# Editing a minibinder against a bacterial PemK/MazF toxin

The target is a bacterial type II toxin-antitoxin system PemK/MazF family toxin.

Target sequence: MAKSNSVFKRGDIVYASLGNYPGSCKQSGERPCLVVSSNRNNIVSPIITVCPITTRLRRNPMHISISKDNVQGYFLKDSEIMVEQITILDKKSIISKYGYVKPEFMTEVDEILYKHLGLAAPLGYDQEDDKAGDPS

Starting binder sequence: DEDEDFRKMPLAFRRFTAKEQIEEYLEENGLTKKISEKTINAIAEYLAKNFKGNKYGEYDEKFIEEKVKEVLNQ

Predicted starting complex, target first:
């Protein structure tokens, strides 16, 4: 189990249990997941938001291809991030932290998240990311 | 020496990788509903502990096939 003093950041790759959902198309089981919830959430909440990862290469337009070149840490096999399987996890469900994706890769993740959620990219929000007093 | 990279991965990750490759084998051979989740997990555990495959974490397909056929015949 992950230690209670562990800090999870957006872009981290964690190995976690998604639970068991018999008869569901929802992804279940233990697997690597990309943390996509904000750093502020990840500090204050017992709950984080993740996208599960599969090594089955389906070329799905809602999946993001990821390889060891996109990652710092343990990551040896070409994989896909399943953005359409976005879910929440209790931090206690995290078994270990494997590494993190390089920051430029998260831009691609953001674009697919906006598409999946049916959102337009917020133009003004990017211009506010330098607000004083909020560490990143 | 070159095989150490995947063998150095945690057992849980090696088991996860085996399970996905078993599932792909079953799907490709029309066997998806012939083997229970519990049995798939048991095969995955065995494969992960007895790894036979390449340095990229691809299990030998013959190794997977033999264990699947063993279960289907017994």
């Amino acid at each position: 189990m992950a230690k209670s003093n562990s800090v999870f950041k957006r872009g981290d790759i964690v190995y976690a249990s998604l639970g068991n959902y018999p008869g569901s198309c929802k992804q279940s089981g233990e697997r690597p997941c990309l943390v996509v919830s904000s750093n502020r959430n990840n500090i204050v909440s017992p709950i984080i938001t993740v996208c599960p990862i599969t090594t089955r290469l389906r070329r799905n337009p809602m999946h993001i291809s990821i390889s060891k070149d996109n990652v710092q840490g343990y990551f040896l096999k070409d994989s896909e991030i399943m953005v359409e399987q976005i879910t929440i996890l209790d931090k206690k469900s995290i078994i270990s932290k494997y590494g993190y994706v390089k920051p430029e890769f998260m831009t691609e993740v953001d674009e697919i998240l906006y598409k999946h959620l049916g959102l337009a990219a917020p133009l003004g929000y990017d211009q506010e990311d330098d607000k004083a007093g909020d560490p990143s | 020496d070159e095989d150490e990279d995947f063998r150095k991965m945690p057992l849980a990750f090696r088991r996860f990788t085996a399970k996905e490759q078993i599932e792909e084998y079953l799907e490709e051979n029309g066997l998806t509903k012939k083997i229970s989740e519990k049995t798939i997990n048991a095969i995955a555990e065995y494969l992960a502990k007895n790894f036979k495959g390449n340095k990229y974490g691809e299990y030998d397909e013959k190794f997977i096939e033999e264990k699947v056929k063993e279960v289907l015949n017994q």

Every structure and every verdict on binding here comes from computed prediction, not measurement.

## The binder's loops and the start of its first helix

Is the F6->L variant a better binder than the running best, here the starting design? No, it is predicted to be a poorer one. The binder's F6 sits in the N-terminal loop and only grazes target L76, and leucine keeps no steady contact. Binder F13 and F16 pick up packing on L76, and F13 also reaches target Y74 but leaves P32. The ring may help position its neighbours. The starting design stays.

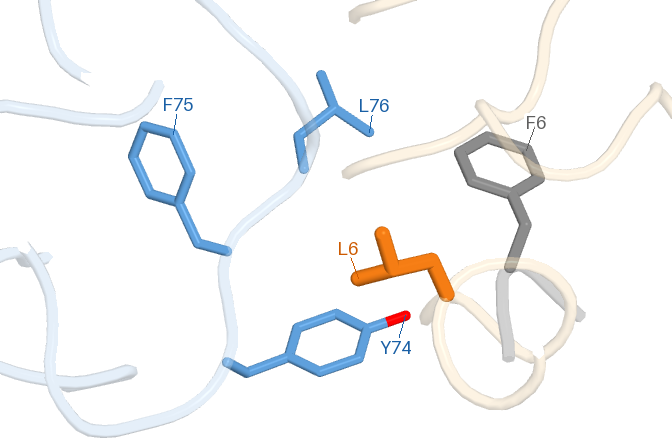
F6->L beside target Y74, F75 and L76, with the old side chain gray, the new one orange and target residues blue. Here and below, any dashes link polar atoms that lie close in one sampled model; the text goes by what most predictions agree on, which may be fewer bonds.

Is E58->K a gain-of-affinity edit? No, it reduces predicted affinity, so it is dropped. Either residue at this binder loop position only brushes target K77, so the contacts explain little. Plausibly, a negative charge is more welcome near that lysine than another positive one.

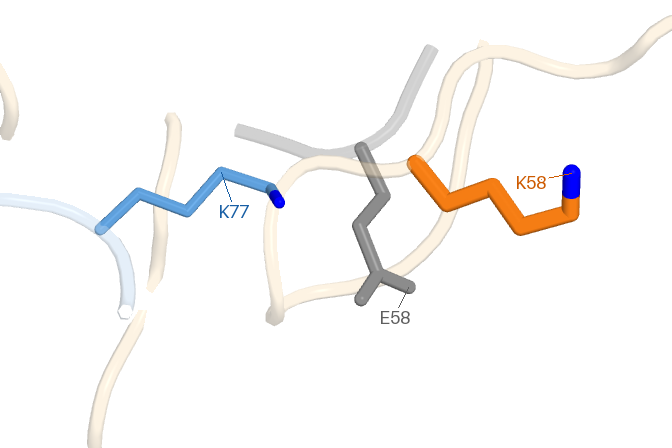
E58->K with target K77.

Is the A12->G variant likely to gain or lose affinity? It is predicted to gain, and becomes the running best. Binder A12, in the first helix, packs against target Y15 and hydrogen bonds to it through the backbone. Glycine gives up the packing but keeps the bond, while binder F13 gains packing on target K77. Glycine usually costs helix stability, but here losing the methyl may let the helix settle more comfortably against the target.

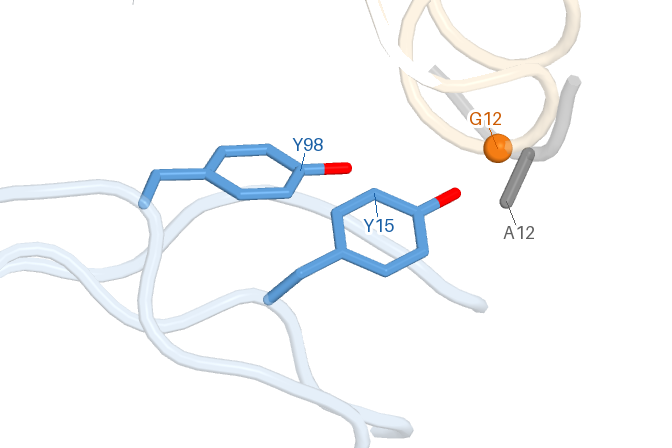
A12->G with target Y15 and Y98.

Does Y59->E hurt or help binding? It is predicted to hurt, and the running best keeps A12->G alone. Neither side chain in this binder loop makes steady contact with the target. Elsewhere, binder F13 trades target K77 for Y74, binder F6 packs on L76, and binder E23 forms a salt bridge with R56. These shifts do not clearly explain the loss; the tyrosine may support the binder's own fold.

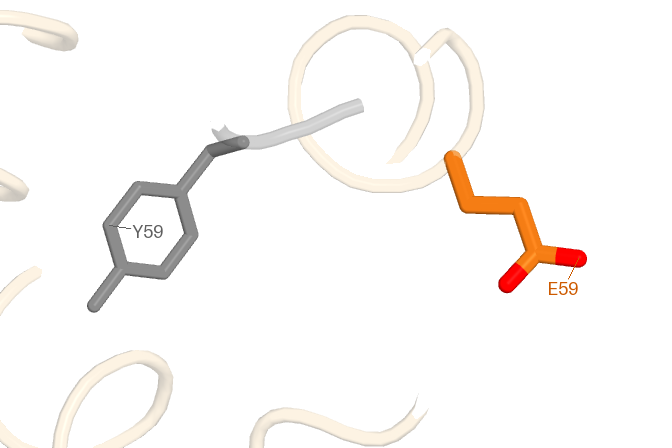
Y59->E, with the old binder laid onto the new pose and no target residue close enough to draw.

How does T17->V compare with the running best? It is predicted to outperform it, and is carried forward along with A12->G. Binder position 17, in the first helix, packs against target K77 both before and after. Valine is about the size of threonine but has a methyl in place of the hydroxyl, which may better suit the hydrocarbon part of the lysine. Binder E4 also gains packing on target K68 and L76, which could contribute.

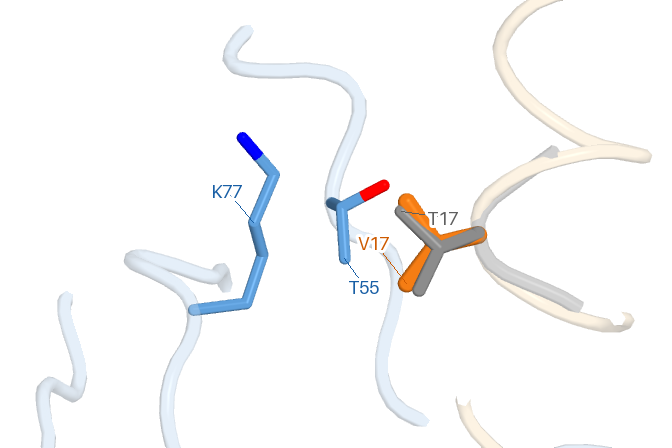
T17->V with target T55 and K77.

## The middle of the helix and the flanking loops

Does E20->Y improve complementarity at the interface? No, predicted binding worsens sharply, and the edit is discarded. Binder E20, in the first helix, forms a salt bridge with target R31, hydrogen bonds to T54, T55 and the T55 backbone, and packs against T54 and R56. With tyrosine, the complex cannot be placed with confidence, so no new contacts can be described. A bulky neutral ring presumably cannot replace a carboxylate in this polar site.

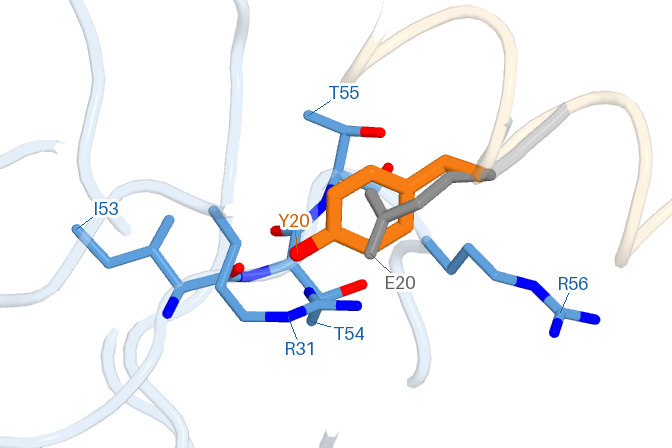
E20->Y laid onto the earlier design's pose, with target R31, I53, T54, T55 and R56.

Is the D60->F variant a better binder than the running best? No, it is modelled as poorer and set aside. This binder loop position has no steady target contact with either residue. Yet binder E4 loses its salt bridge to target K68 and its packing on K68 and L76. The effect appears indirect, and the contacts do not show how it travels.

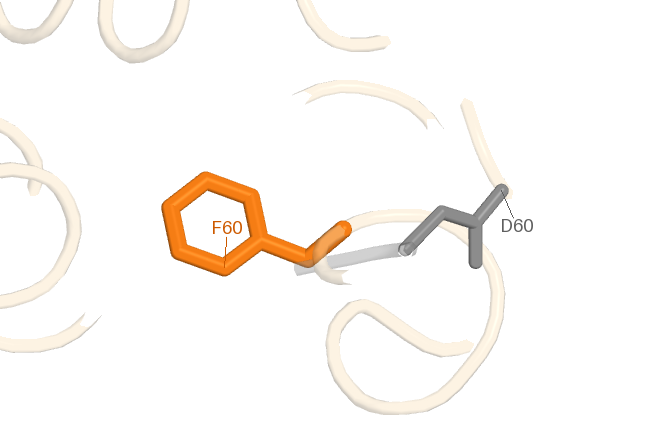
D60->F, with no target residue near enough to draw.

Is E20->Q a gain-of-affinity edit? No, predicted affinity falls steeply, and glutamate stays. The binder adopts a different pose, in which Q20 packs on target T55, F75, L76 and K77 and hydrogen bonds to Y98 and the K77 backbone. The salt bridge to R31 and the hydrogen bonds to T54 and T55 are gone. Glutamine is nearly the same shape as glutamate, so this result, together with tyrosine's, suggests that the negative charge anchors the pose.

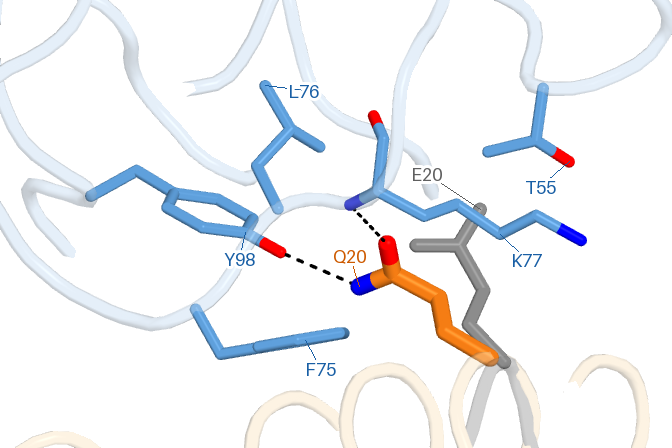
E20->Q, with the old binder laid onto the new pose, beside target T55, F75, L76, K77 and Y98.

Is the D5->G variant likely to gain or lose affinity? It is expected to lose, so it is not kept. Binder D5, in the N-terminal loop, makes only glancing contact with target L76, and glycine makes no steady contact. Its neighbour E4 loses its hold on target K68 and L76, salt bridge included. Glycine's flexibility may loosen this end of the chain.

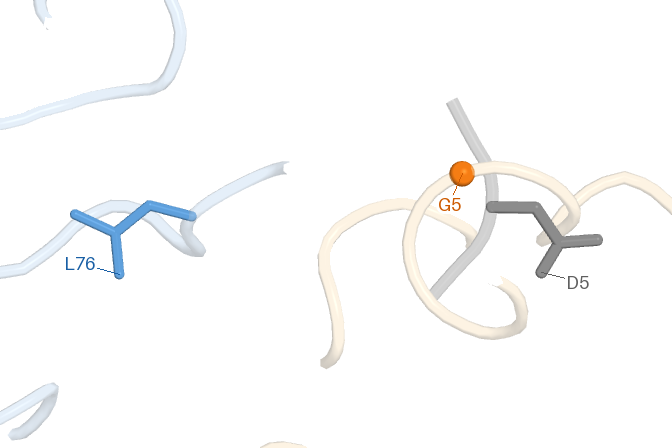
D5->G with target L76.

Does P10->F hurt or help binding? It hurts badly in the prediction, and proline stays. Binder P10, in the loop leading into the first helix, packs against target Y74 and Y98, whereas phenylalanine keeps only Y74. Binder M9 now reaches Y98 and binder E58 packs on K77, but binder E4 lets go of K68 and L76. Proline probably supplies both a compact fit against the tyrosines and a rigid backbone that steers the loop.

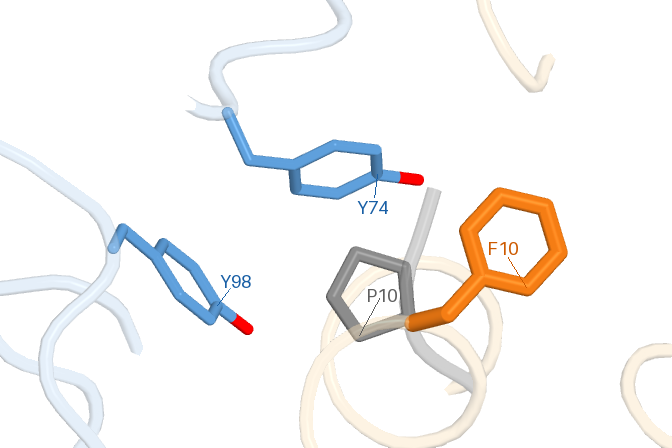
P10->F with target Y74 and Y98.

## The acidic stretch of the helix and the loop near target K77

How does E27->W compare with the running best? It is predicted to underperform, and is dropped. Binder E27, farther along the first helix, forms salt bridges with target R56 and R58. Tryptophan makes no steady contact, and binder E20 stops packing on R56. Aromatic rings can stack on arginine, but this pair seems better served by an opposite charge.

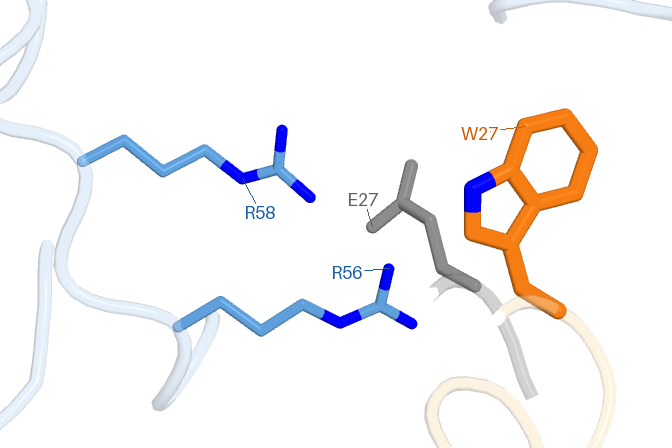
E27->W with target R56 and R58.

Does E23->P improve complementarity at the interface? No, modelled binding becomes much worse, and the running best stands. Both residues only skim target R56, but binder E24 loses its packing on that arginine and binder E4 its packing on target K68. Proline lacks the backbone amide hydrogen that a helix needs, so it likely distorts the stretch presenting binder E20, E24 and E27.

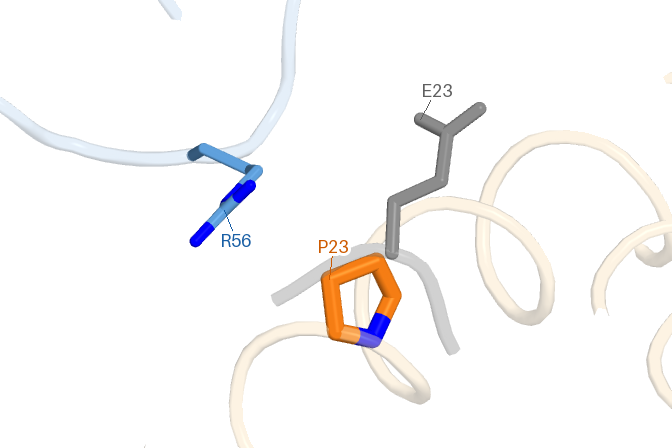
E23->P with target R56.

Is the E58->V variant a better binder than the running best? No, it is predicted to be poorer and is not adopted. The binder's glutamate lies just within reach of target K77, while valine has no steady contact. Binder E4 also loses packing on target L76, and binder P10 on Y98. Both lysine and valine remove the negative charge here, so a loose attraction to K77 could account for both results.

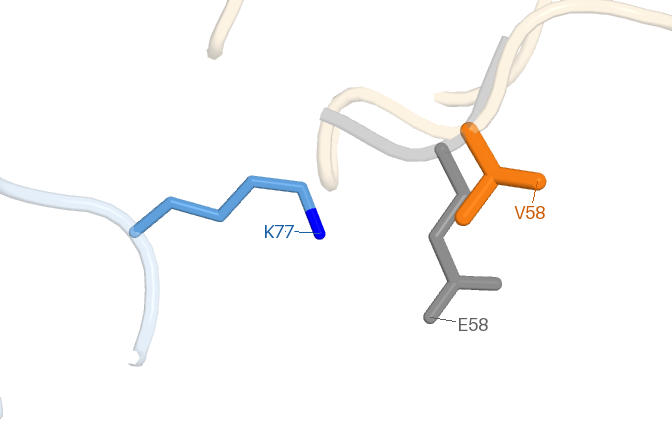
E58->V with target K77.

## The aromatic patch and its rim

Is F13->V a gain-of-affinity edit? No, it greatly reduces computed affinity, so phenylalanine stays. Binder F13, in the first helix, packs on target P32, F75, K77 and Y98, and its backbone hydrogen bonds to Y98. Valine packs only on L76 and Y98. Binder F6 gains packing on L76, but binder E4 loses its packing on K68 and L76, and P10 on Y98. Being hydrophobic is apparently not enough; the side chain needs the reach to span this patch.

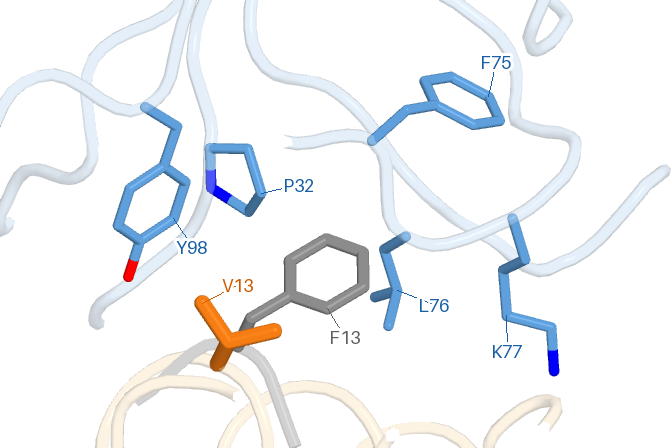
F13->V with target P32, F75, L76, K77 and Y98.

Is the E4->L variant likely to gain or lose affinity? It is predicted to lose a great deal, and is discarded. Binder E4, in the N-terminal loop, forms a salt bridge with target K68 and packs on K68 and L76. Leucine holds neither. Binder F13 also loses its backbone hydrogen bond to target Y98, and binder F16 its packing on Y15. The charge pair may tether the loop and help seat the helix that follows.

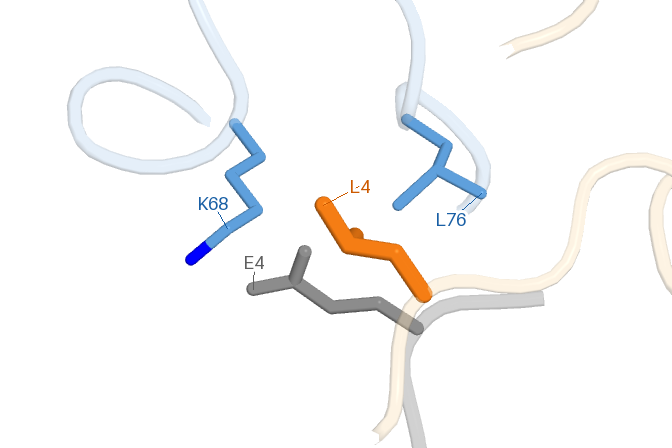
E4->L with target K68 and L76.

Does F6->E hurt or help binding? It is predicted to hurt severely, and is not carried forward. The light touch of binder F6 on target L76 disappears, and binder E4 loses K68 and L76, although binder E58 gains packing on K77. Leucine and glutamate both fall short here, albeit in different backgrounds, which suggests that the aromatic ring organizes the loop. Another acid in this already acidic stretch may add to the disruption.

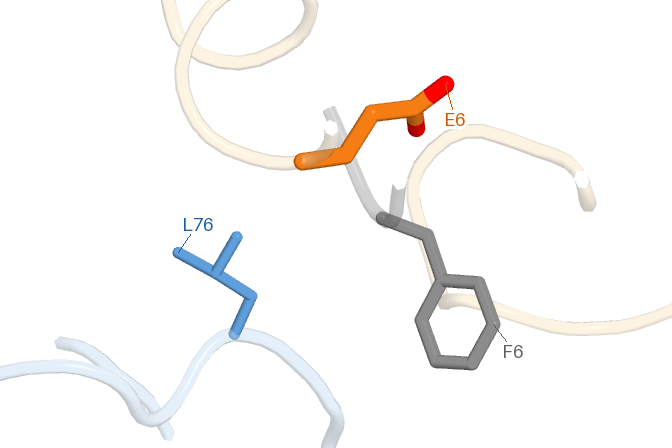
F6->E with target L76.

How does R15->W compare with the running best? It is predicted to underperform by a wide margin, so arginine stays. Binder R15, in the first helix, forms a salt bridge with target E30, while tryptophan merely grazes target Y15 and E30. Binder P10 loses its packing on target Y98, and binder F13 its backbone hydrogen bond to the same residue. The ring seems to offer little in return for the lost charge pair.

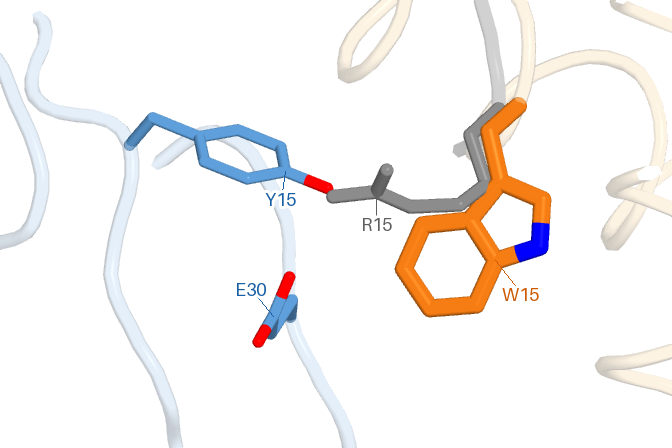
R15->W with target Y15 and E30.

Does F16->K improve complementarity at the interface? No, predicted binding is far worse, and the edit is dropped. Binder F16, in the first helix, packs against target Y15, R31, P32, T54 and T55. The lysine variant yields no reliable pose, so its contacts are unknown. The likely problem is the loss of a broad nonpolar ring, perhaps compounded by a positive charge beside R31.

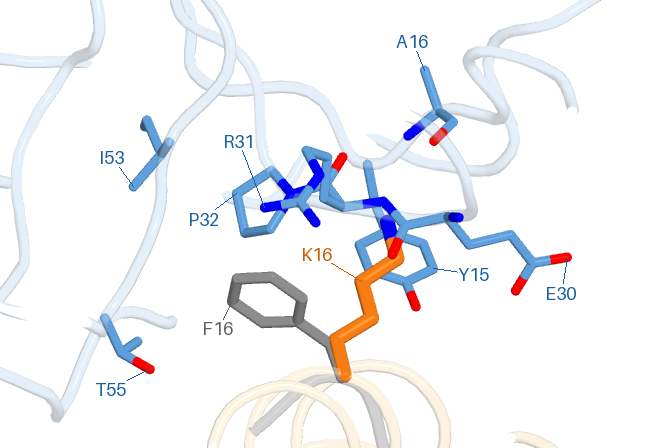
F16->K laid onto the earlier design's pose, with target residues including Y15, R31, P32 and T55.

Is the F16->Q variant a better binder than the running best? No, it is predicted to be much poorer, and phenylalanine stays. Of the ring's target partners, glutamine keeps only R31. Binder F13 shifts from target F75 toward Y15, binder M9 replaces P10 against Y98, and binder E4 loses packing on K68. Since a neutral polar residue also fares badly, the missing ring is a better shared explanation than charge.

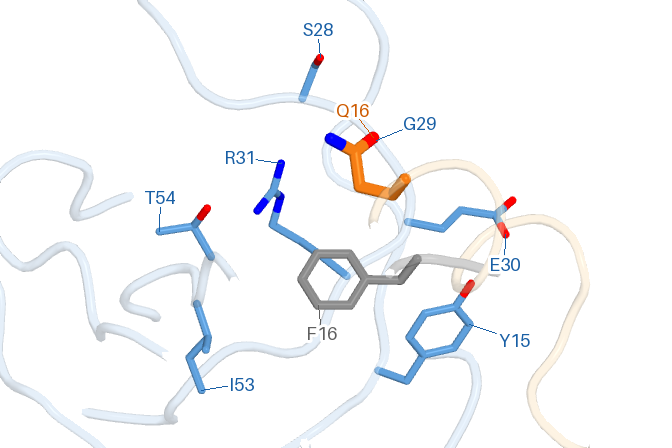
F16->Q with target residues including Y15, E30, R31 and T54.

## The whole interface

The best design overall carries A12->G/T17->V. Its predicted binding is far better than the starting design's, and its interface is modelled with confidence.

Final binder sequence: DEDEDFRKMPLGFRRFVAKEQIEEYLEENGLTKKISEKTINAIAEYLAKNFKGNKYGEYDEKFIEEKVKEVLNQ

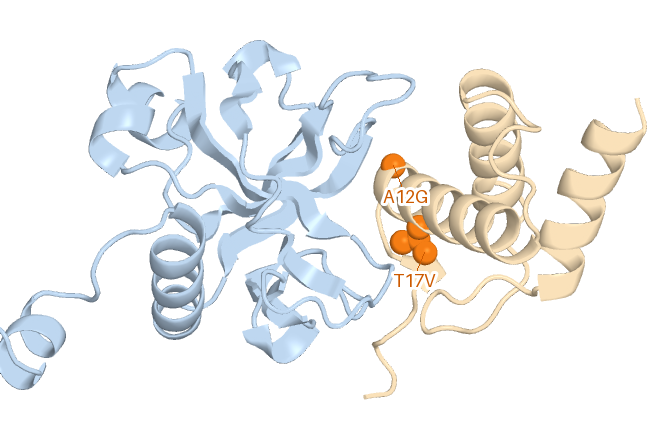
The final complex, with the target pale blue, the binder pale orange and the edited positions, A12->G and T17->V, as orange spheres.

The predictions favor a binder with an aromatic centre flanked by matched charges. Phenylalanines at binder positions 13 and 16 cover the patch around target Y15, P32, F75 and Y98, while binder M9 and P10 extend the packing toward target Y74. Binder E20 appears essential for the polar site at target R31, T54 and T55. Around it, binder E24 pairs with target R56, binder E27 with R56 and R58, binder R15 with target E30, and binder E4 with target K68.

The predicted gains come from small changes beside these anchors: glycine at binder position 12, next to target Y15, and valine at 17, against target K77. The predictions argue against shrinking the central rings or making them polar, replacing salt-bridging residues with neutral ones, and putting proline in the middle of the contact helix. They also favor keeping binder D5, F6, E58, Y59 and D60, which touch the target little or not at all, yet lower predicted binding in every replacement tried.